Designing a minibinder for the helical face of a ferredoxin

The surface to be covered mixes small hydrophobic side chains with lysines, arginine and glutamates. The chemical problem is to bury the greasy parts while leaving the charged tips with water or a partner. The target is a ferredoxin from an unclassified Candidatus Omnitrophota bacterium, and the binder has 73 residues. All structures and changes in binding here are computed, not measured.

Target: METSKPAFEKYIFVCENQREQGQCCAPEGSVLREALKKAVKVRGFSDKIRVSRSGCLDVCAEGPNVLLMPDNIWFKRVDKNNIAQIMERAIRGLSR

Starting binder: GSFRNFLINDAKYDPERAGLYREMVRILERNPGASDKELLALFRSAARRHLGSKREVEDFMEFTRFMINWHNQ

Computed backbone of the complex, before any changes:
């Protein structure tokens, strides 16, 4: 096993887990991931922030969920009005 | 929520573009019967006045179109 530093300064993980029963991050998760990816591009941070899907983060009942790393922040019950708020938090501390 | 509310929230959390988002809210208020196509043309014109490059305008319009479509579902 080898290690290295991550390629990006920050990662936004969007839960896209799908379940037959109960509350789940999909299908809203995939739309949310696309929105955040486009928002990163608009704000000019595509080289510093990576938006990635994730499988089950074991908190589907509080979805849609977004995890911001390395800040270690969970955004829960995310909707279409929260994009800029997530971005404002993600941009803090990034190199220019 | 409505697309208008989305723009109001974006103005709060994106200060560099707050003026653009507020102008877009005014466009919505002044054009209550406009189609999405007509609104997108007006939004593009506003983006050209506020953003510094063609690439920034195109990225902004791609995002704006996506968000309008999401709110229509």
């Amino acid at each position: 096993m080898e290690t290295s530093k991550p390629a990006f300064e920050k990662y936004i993980f969007v839960c896209e887990n799908q379940r037959e029963q109960g509350q789940c991050c999909a299908p809203e998760g995939s739309v949310l991931r696309e929105a955040l990816k486009k928002a990163v591009k608009v704000r000019g941070f595509s080289d510093k922030i990576r938006v990635s899907r994730s499988g089950c983060l074991d908190v589907c009942a509080e979805g849609p969920n977004v995890l911001l790393m390395p800040d270690n922040i969970w955004f829960k019950r995310v909707d279409k009005n929260n994009i800029a708020q997530i971005m404002e938090r993600a941009i803090r501390g990034l190199s220019r | 929520g409505s697309f208008r509310n989305f723009l109001i929230n974006d103005a709060k959390y994106d200060p560099e573009r707050a003026g653009l988002y507020r102008e877009m809210v005014r466009i919505l208020e002044r054009n209550p019967g406009a189609s999405d196509k007509e609104l997108l043309a007006l939004f593009r014109s506003a983006a050209r006045r506020h953003l510094g490059s063609k690439r920034e305008v195109e990225d902004f319009m791609e995002f704006t179109r996506f968000m309008i479509n999401w709110h229509n579902q």

Each design is made from the best one so far, called the reference, and compared with it. Mutations are always in the binder.

The first design is F66→Y, in helix 4, where the phenylalanine lies against target V31, E34, A35 and K38. Predicted binding versus the reference is far weaker. No reliable bound arrangement emerges, perhaps because the added hydroxyl finds neither room nor a partner.

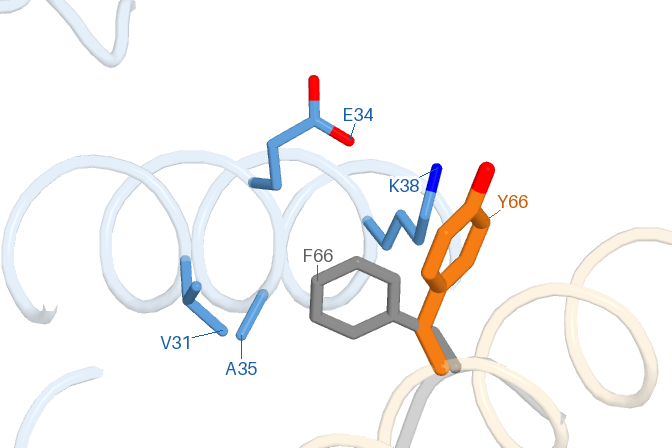
F66→Y on the reference pose by target V31, E34, A35 and K38, with the old side chain gray, the new orange and target residues blue. In every panel, a dashed line is a polar contact in that particular model; a bond that most other predictions lack is treated as absent in the text.

F63→T replaces another helix 4 ring, which touches target K38, A39, V42 and I83. Relative to the reference, it greatly weakens the modelled association. The complex is left uncertain. A small, polar threonine probably cannot cover this patch.

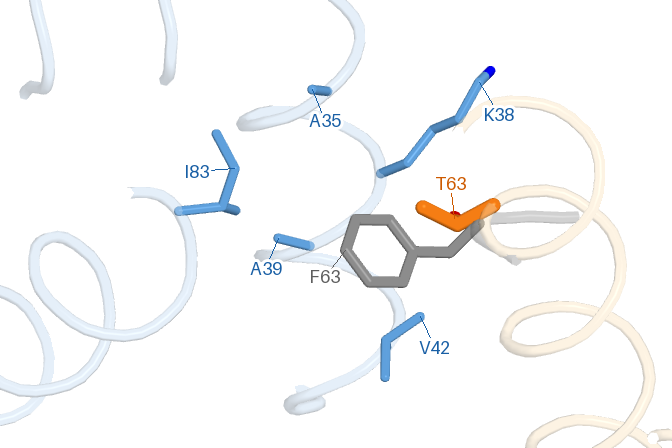
F63→T on the reference pose, with target A35, K38, A39, V42 and I83.

F66→L puts leucine in place of the ring over target V31, E34, A35 and K38. This binder is predicted to be much looser than the reference, and it cannot be placed with confidence. Since tyrosine also fares badly, the spot seems to need a side chain both flat and nonpolar.

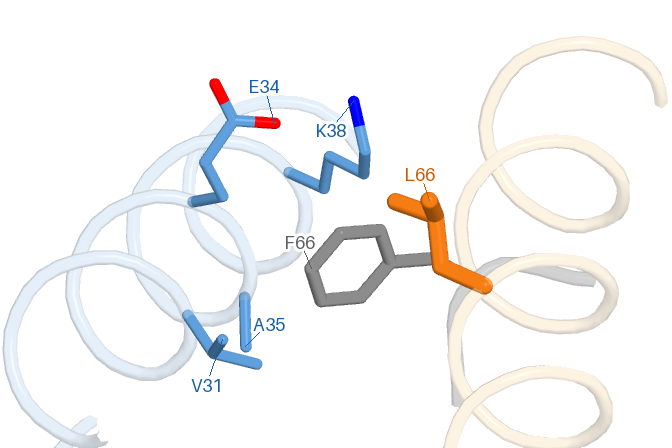
F66→L on the reference pose, with target V31, E34, A35 and K38.

F63→I exchanges the ring against target K38, A39, V42 and I83 for isoleucine. The change sharply decreases predicted affinity. Again no dependable pose appears. Hydrophobicity alone seems insufficient, and isoleucine, branched near the backbone like threonine, may lack the ring's reach.

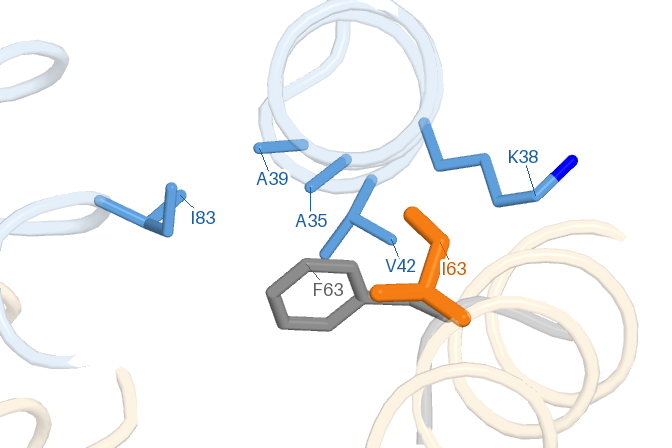
F63→I on the reference pose, with target A35, K38, A39, V42 and I83.

D14→N alters a loop aspartate that rests against target R43 and forms a salt bridge with it. The modelled complex is looser than with the reference. Asparagine still touches R43, but the bridge is gone, and binder R17 stops packing against target V42. With shape nearly preserved, the lost charge is the likely cause.

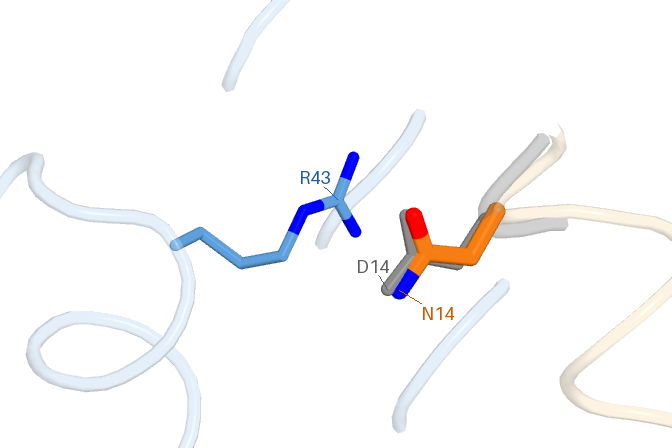
D14→N beside target R43.

K37→E reverses a charge in helix 3, at a position with no lasting target contact. Were the binder to take it on, the expected result would be better binding. The glutamate makes no lasting contact either, so any explanation is indirect: a more negative binder may suit the site's lysines and arginine. This design becomes the reference.

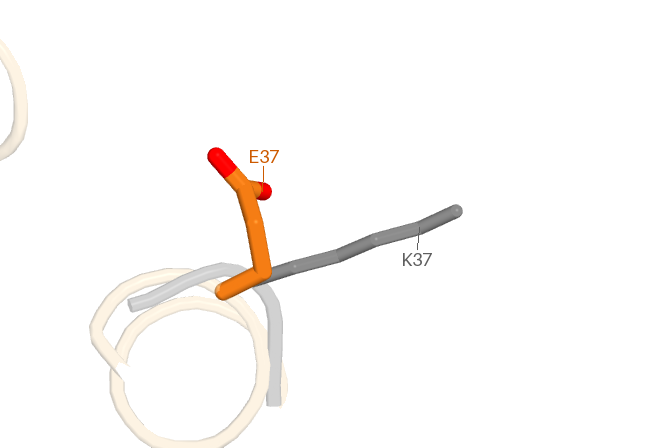
K37→E, with no target residue close enough to draw.

W70→L shrinks a helix 4 residue that touches target V31, L32, A35 and K80 and has a backbone hydrogen bond with K80. Against the reference, predicted binding is about equivalent. Leucine keeps only the packing on V31 and K80, suggesting that nonpolar cover there can suffice. The reference retains tryptophan.

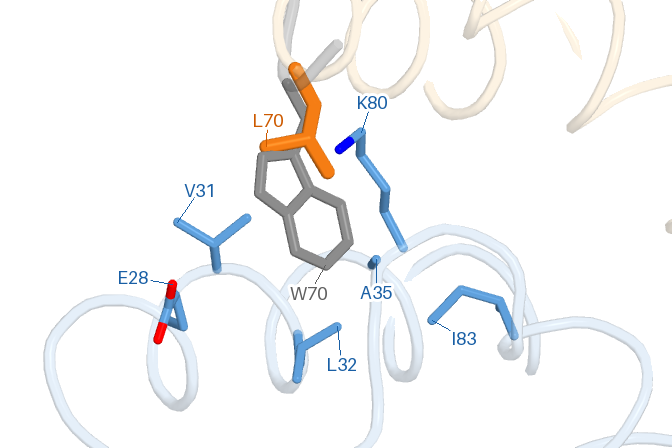
W70→L among target E28, V31, L32, A35, K80 and I83.

F66→L returns, now alongside E37, again removing the ring from target V31, E34, A35 and K38. It greatly weakens the predicted association relative to the reference. No trustworthy pose results, so the distant charge change apparently cannot make up for the ring.

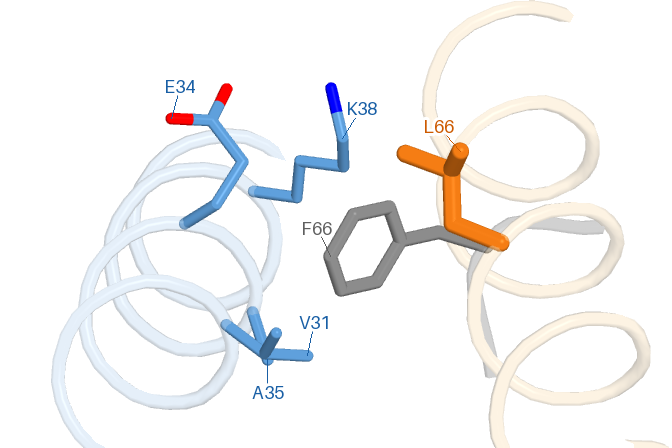
F66→L on the reference pose, with target V31, E34, A35 and K38.

D10→T changes a helix 1 aspartate that sits against target A84. The binder is predicted to be tighter than the reference. Threonine touches the same alanine, and its methyl group plausibly makes a better neighbour for it than a carboxylate does. The new reference carries E37 and T10.

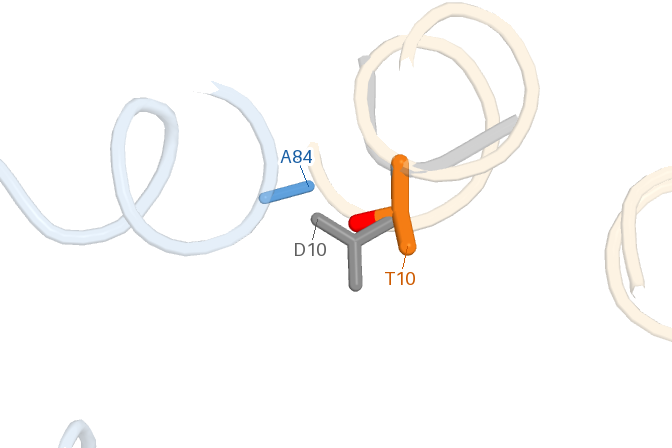
D10→T beside target A84.

H71→F replaces the helix 4 histidine that leans on target K80. This decreases the computed affinity. Phenylalanine still touches K80, so the contacts leave the loss unexplained, though a polar ring may be better suited beside the lysine's charged tip.

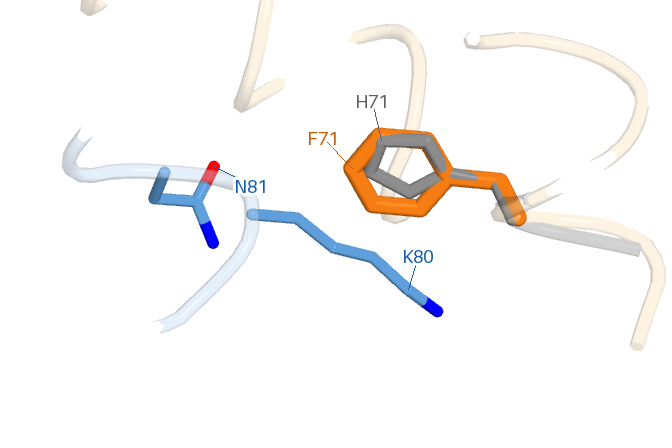
H71→F near target K80 and N81.

R49→K swaps one positive residue for another in helix 3, where the arginine has no persistent contact with the target. The predicted complex is looser than with the reference. Lysine has no such contact either, and the interface offers no explanation.

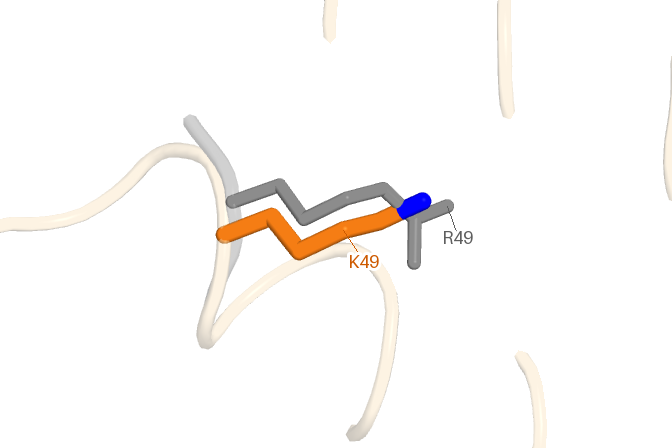
R49→K, with no target residue close enough to draw.

T10→N revisits the position against target A84. Adopting it would bring a large predicted loss of binding. No convincing complex forms. Asparagine is neutral too, so threonine's advantage over aspartate probably involves its methyl group or shape, beyond the removal of charge.

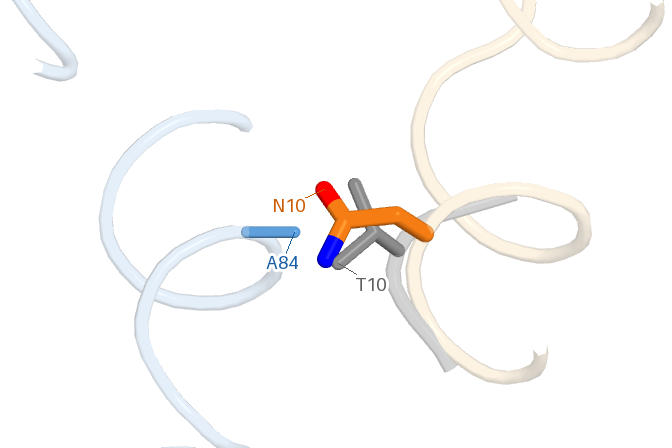
T10→N on the reference pose, beside target A84.

F63→W enlarges the ring that meets target K38, A39, V42 and I83. Compared with the reference, modelled binding is weaker. Tryptophan keeps the first three contacts and loses I83, while binder F6 gains contact with target K80. An aromatic side chain seems to preserve the pose, but the double ring may be too bulky to seat well.

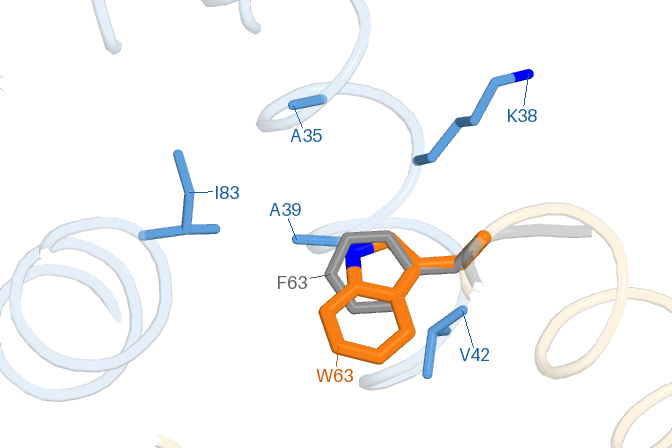
F63→W among target A35, K38, A39, V42 and I83.

W70→Y substitutes tyrosine for the residue covering target V31, L32, A35 and K80 and sharing a backbone hydrogen bond with K80. Relative to the reference, the predicted association is greatly weakened. The binder finds no assured placement. Because leucine is tolerated, smaller size is an unlikely cause, and the hydroxyl may instead be ill suited to this nonpolar patch.

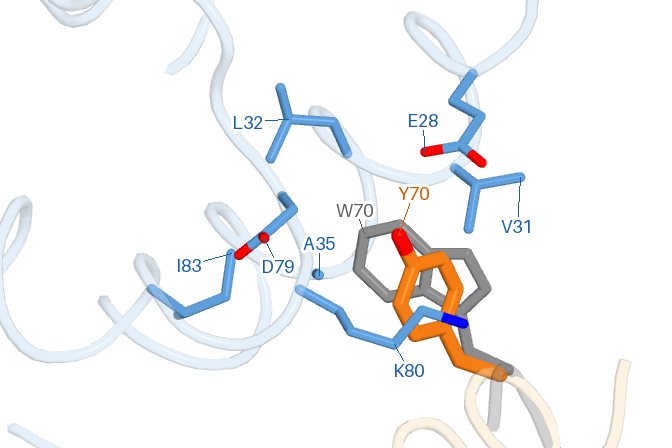
W70→Y on the reference pose, with target E28, V31, L32, A35, D79, K80 and I83.

F6→T changes a helix 1 residue whose contact in the reference is a backbone hydrogen bond with target N81. The resulting binder is expected to be far looser. It docks differently, with threonine against target C56 and D58. A backbone bond need not depend on the side chain, so the ring may instead support the binder's shape.

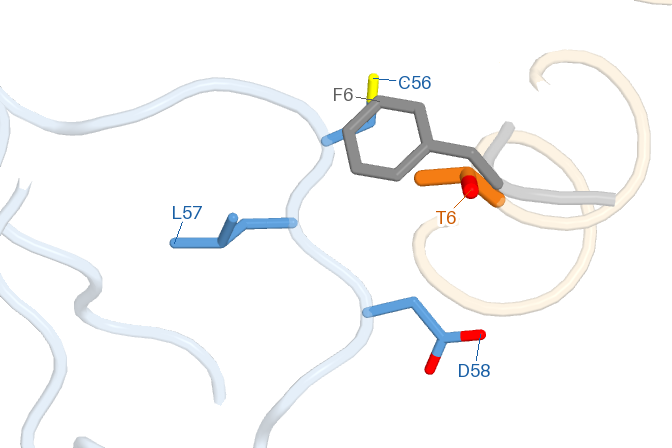
F6→T by target C56, L57 and D58, with the reference binder laid onto the variant's pose.

M67→D introduces a charge in helix 4, where methionine only grazes target A35, K80 and I83. The mutation steeply decreases predicted affinity and leaves the pose unresolved. Even with K80 nearby, a carboxylate is probably costly to bury beside alanine and isoleucine.

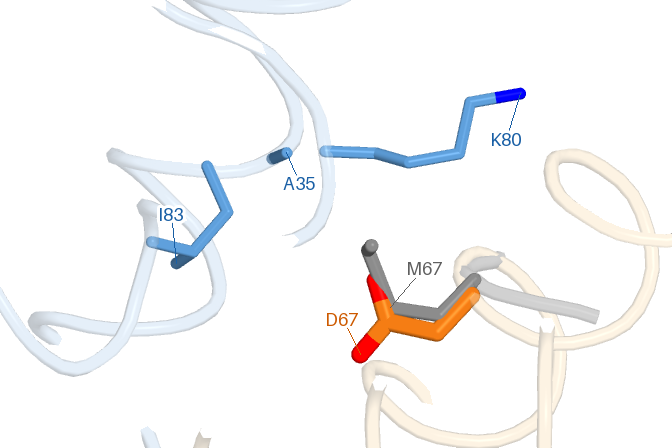
M67→D on the reference pose, with target A35, K80 and I83.

Y13→S removes a helix 1 ring spanning target A84, Q85 and E88. The computed complex is much looser than with the reference. Serine keeps A84 and gains a backbone hydrogen bond with target R43, while binder T10 leaves A84 and binder R17 no longer lies close to the like-charged R43. Neither the new bond nor the eased repulsion seems to repay the lost packing.

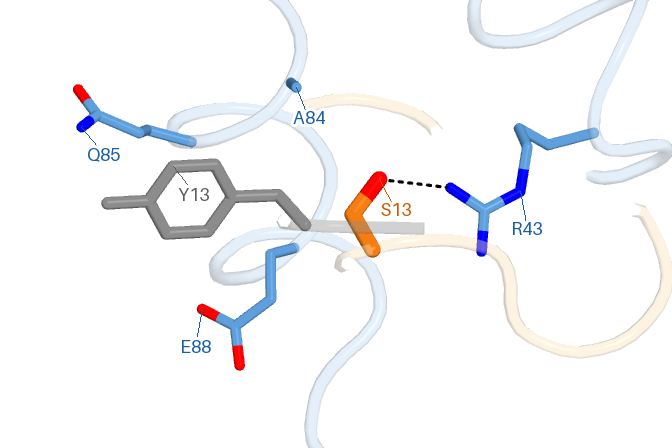
Y13→S among target R43, A84, Q85 and E88.

F63→Y adds a hydroxyl to the ring on target K38, A39, V42 and I83. Taking it on would improve predicted binding. Tyrosine keeps K38, A39 and V42 but loses I83, just as tryptophan does, so the contacts do not account for the gain. A single ring may preserve the fit while the hydroxyl reaches water. This mutation is kept.

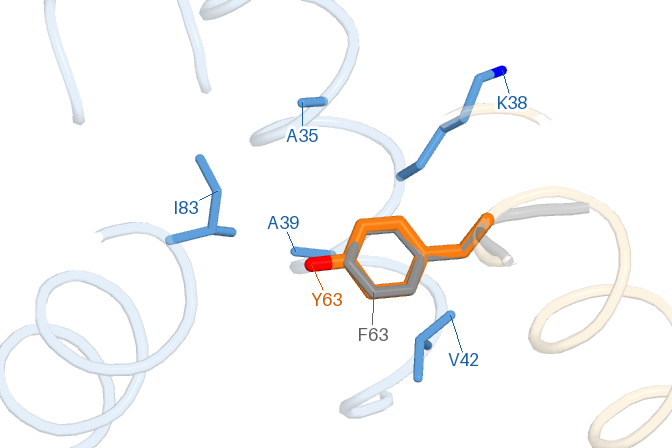
F63→Y among target A35, K38, A39, V42 and I83.

The best design overall combines D10→T, K37→E and F63→Y. Its modelled interface is confident, and it is predicted to bind far better than the starting binder.

Final binder: GSFRNFLINTAKYDPERAGLYREMVRILERNPGASDEELLALFRSAARRHLGSKREVEDFMEYTRFMINWHNQ

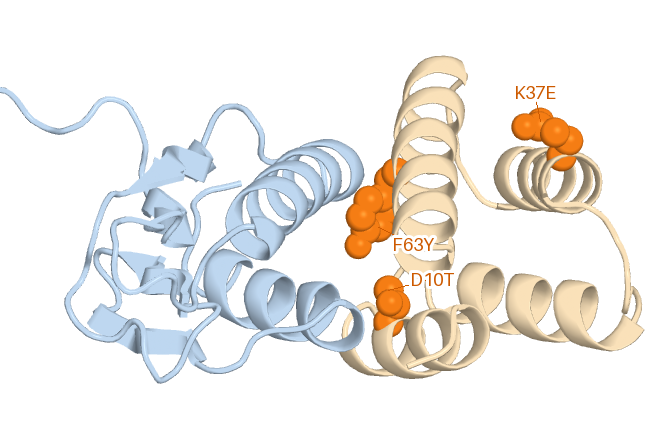
The final complex, with the target pale blue, the binder pale orange and side chains that differ from the start as orange spheres.

For this target, the predictions favor an interface built on binder helix 4. Position 66 needs phenylalanine over target V31, E34, A35 and K38. Position 63 needs a single aromatic ring, preferably tyrosine, over target K38, A39 and V42. Position 70 accepts tryptophan or leucine against target V31 and K80, and histidine is preferred to phenylalanine at 71.

In helix 1, the predictions favor keeping F6, with T10 on target A84 and Y13 across target A84, Q85 and E88. Acidic residues meet the site's positive charges: binder D14 pairs with target R43, and binder E62, which is untested, with target K38 and K41. Away from the interface, glutamate at 37 and arginine at 49 are preferred to lysine.

The predictions argue against shrinking the rings at binder positions 6, 13, 63 and 66, and against tryptophan at 63, tyrosine at 66 or 70, asparagine at 10 or 14, and aspartate at 67.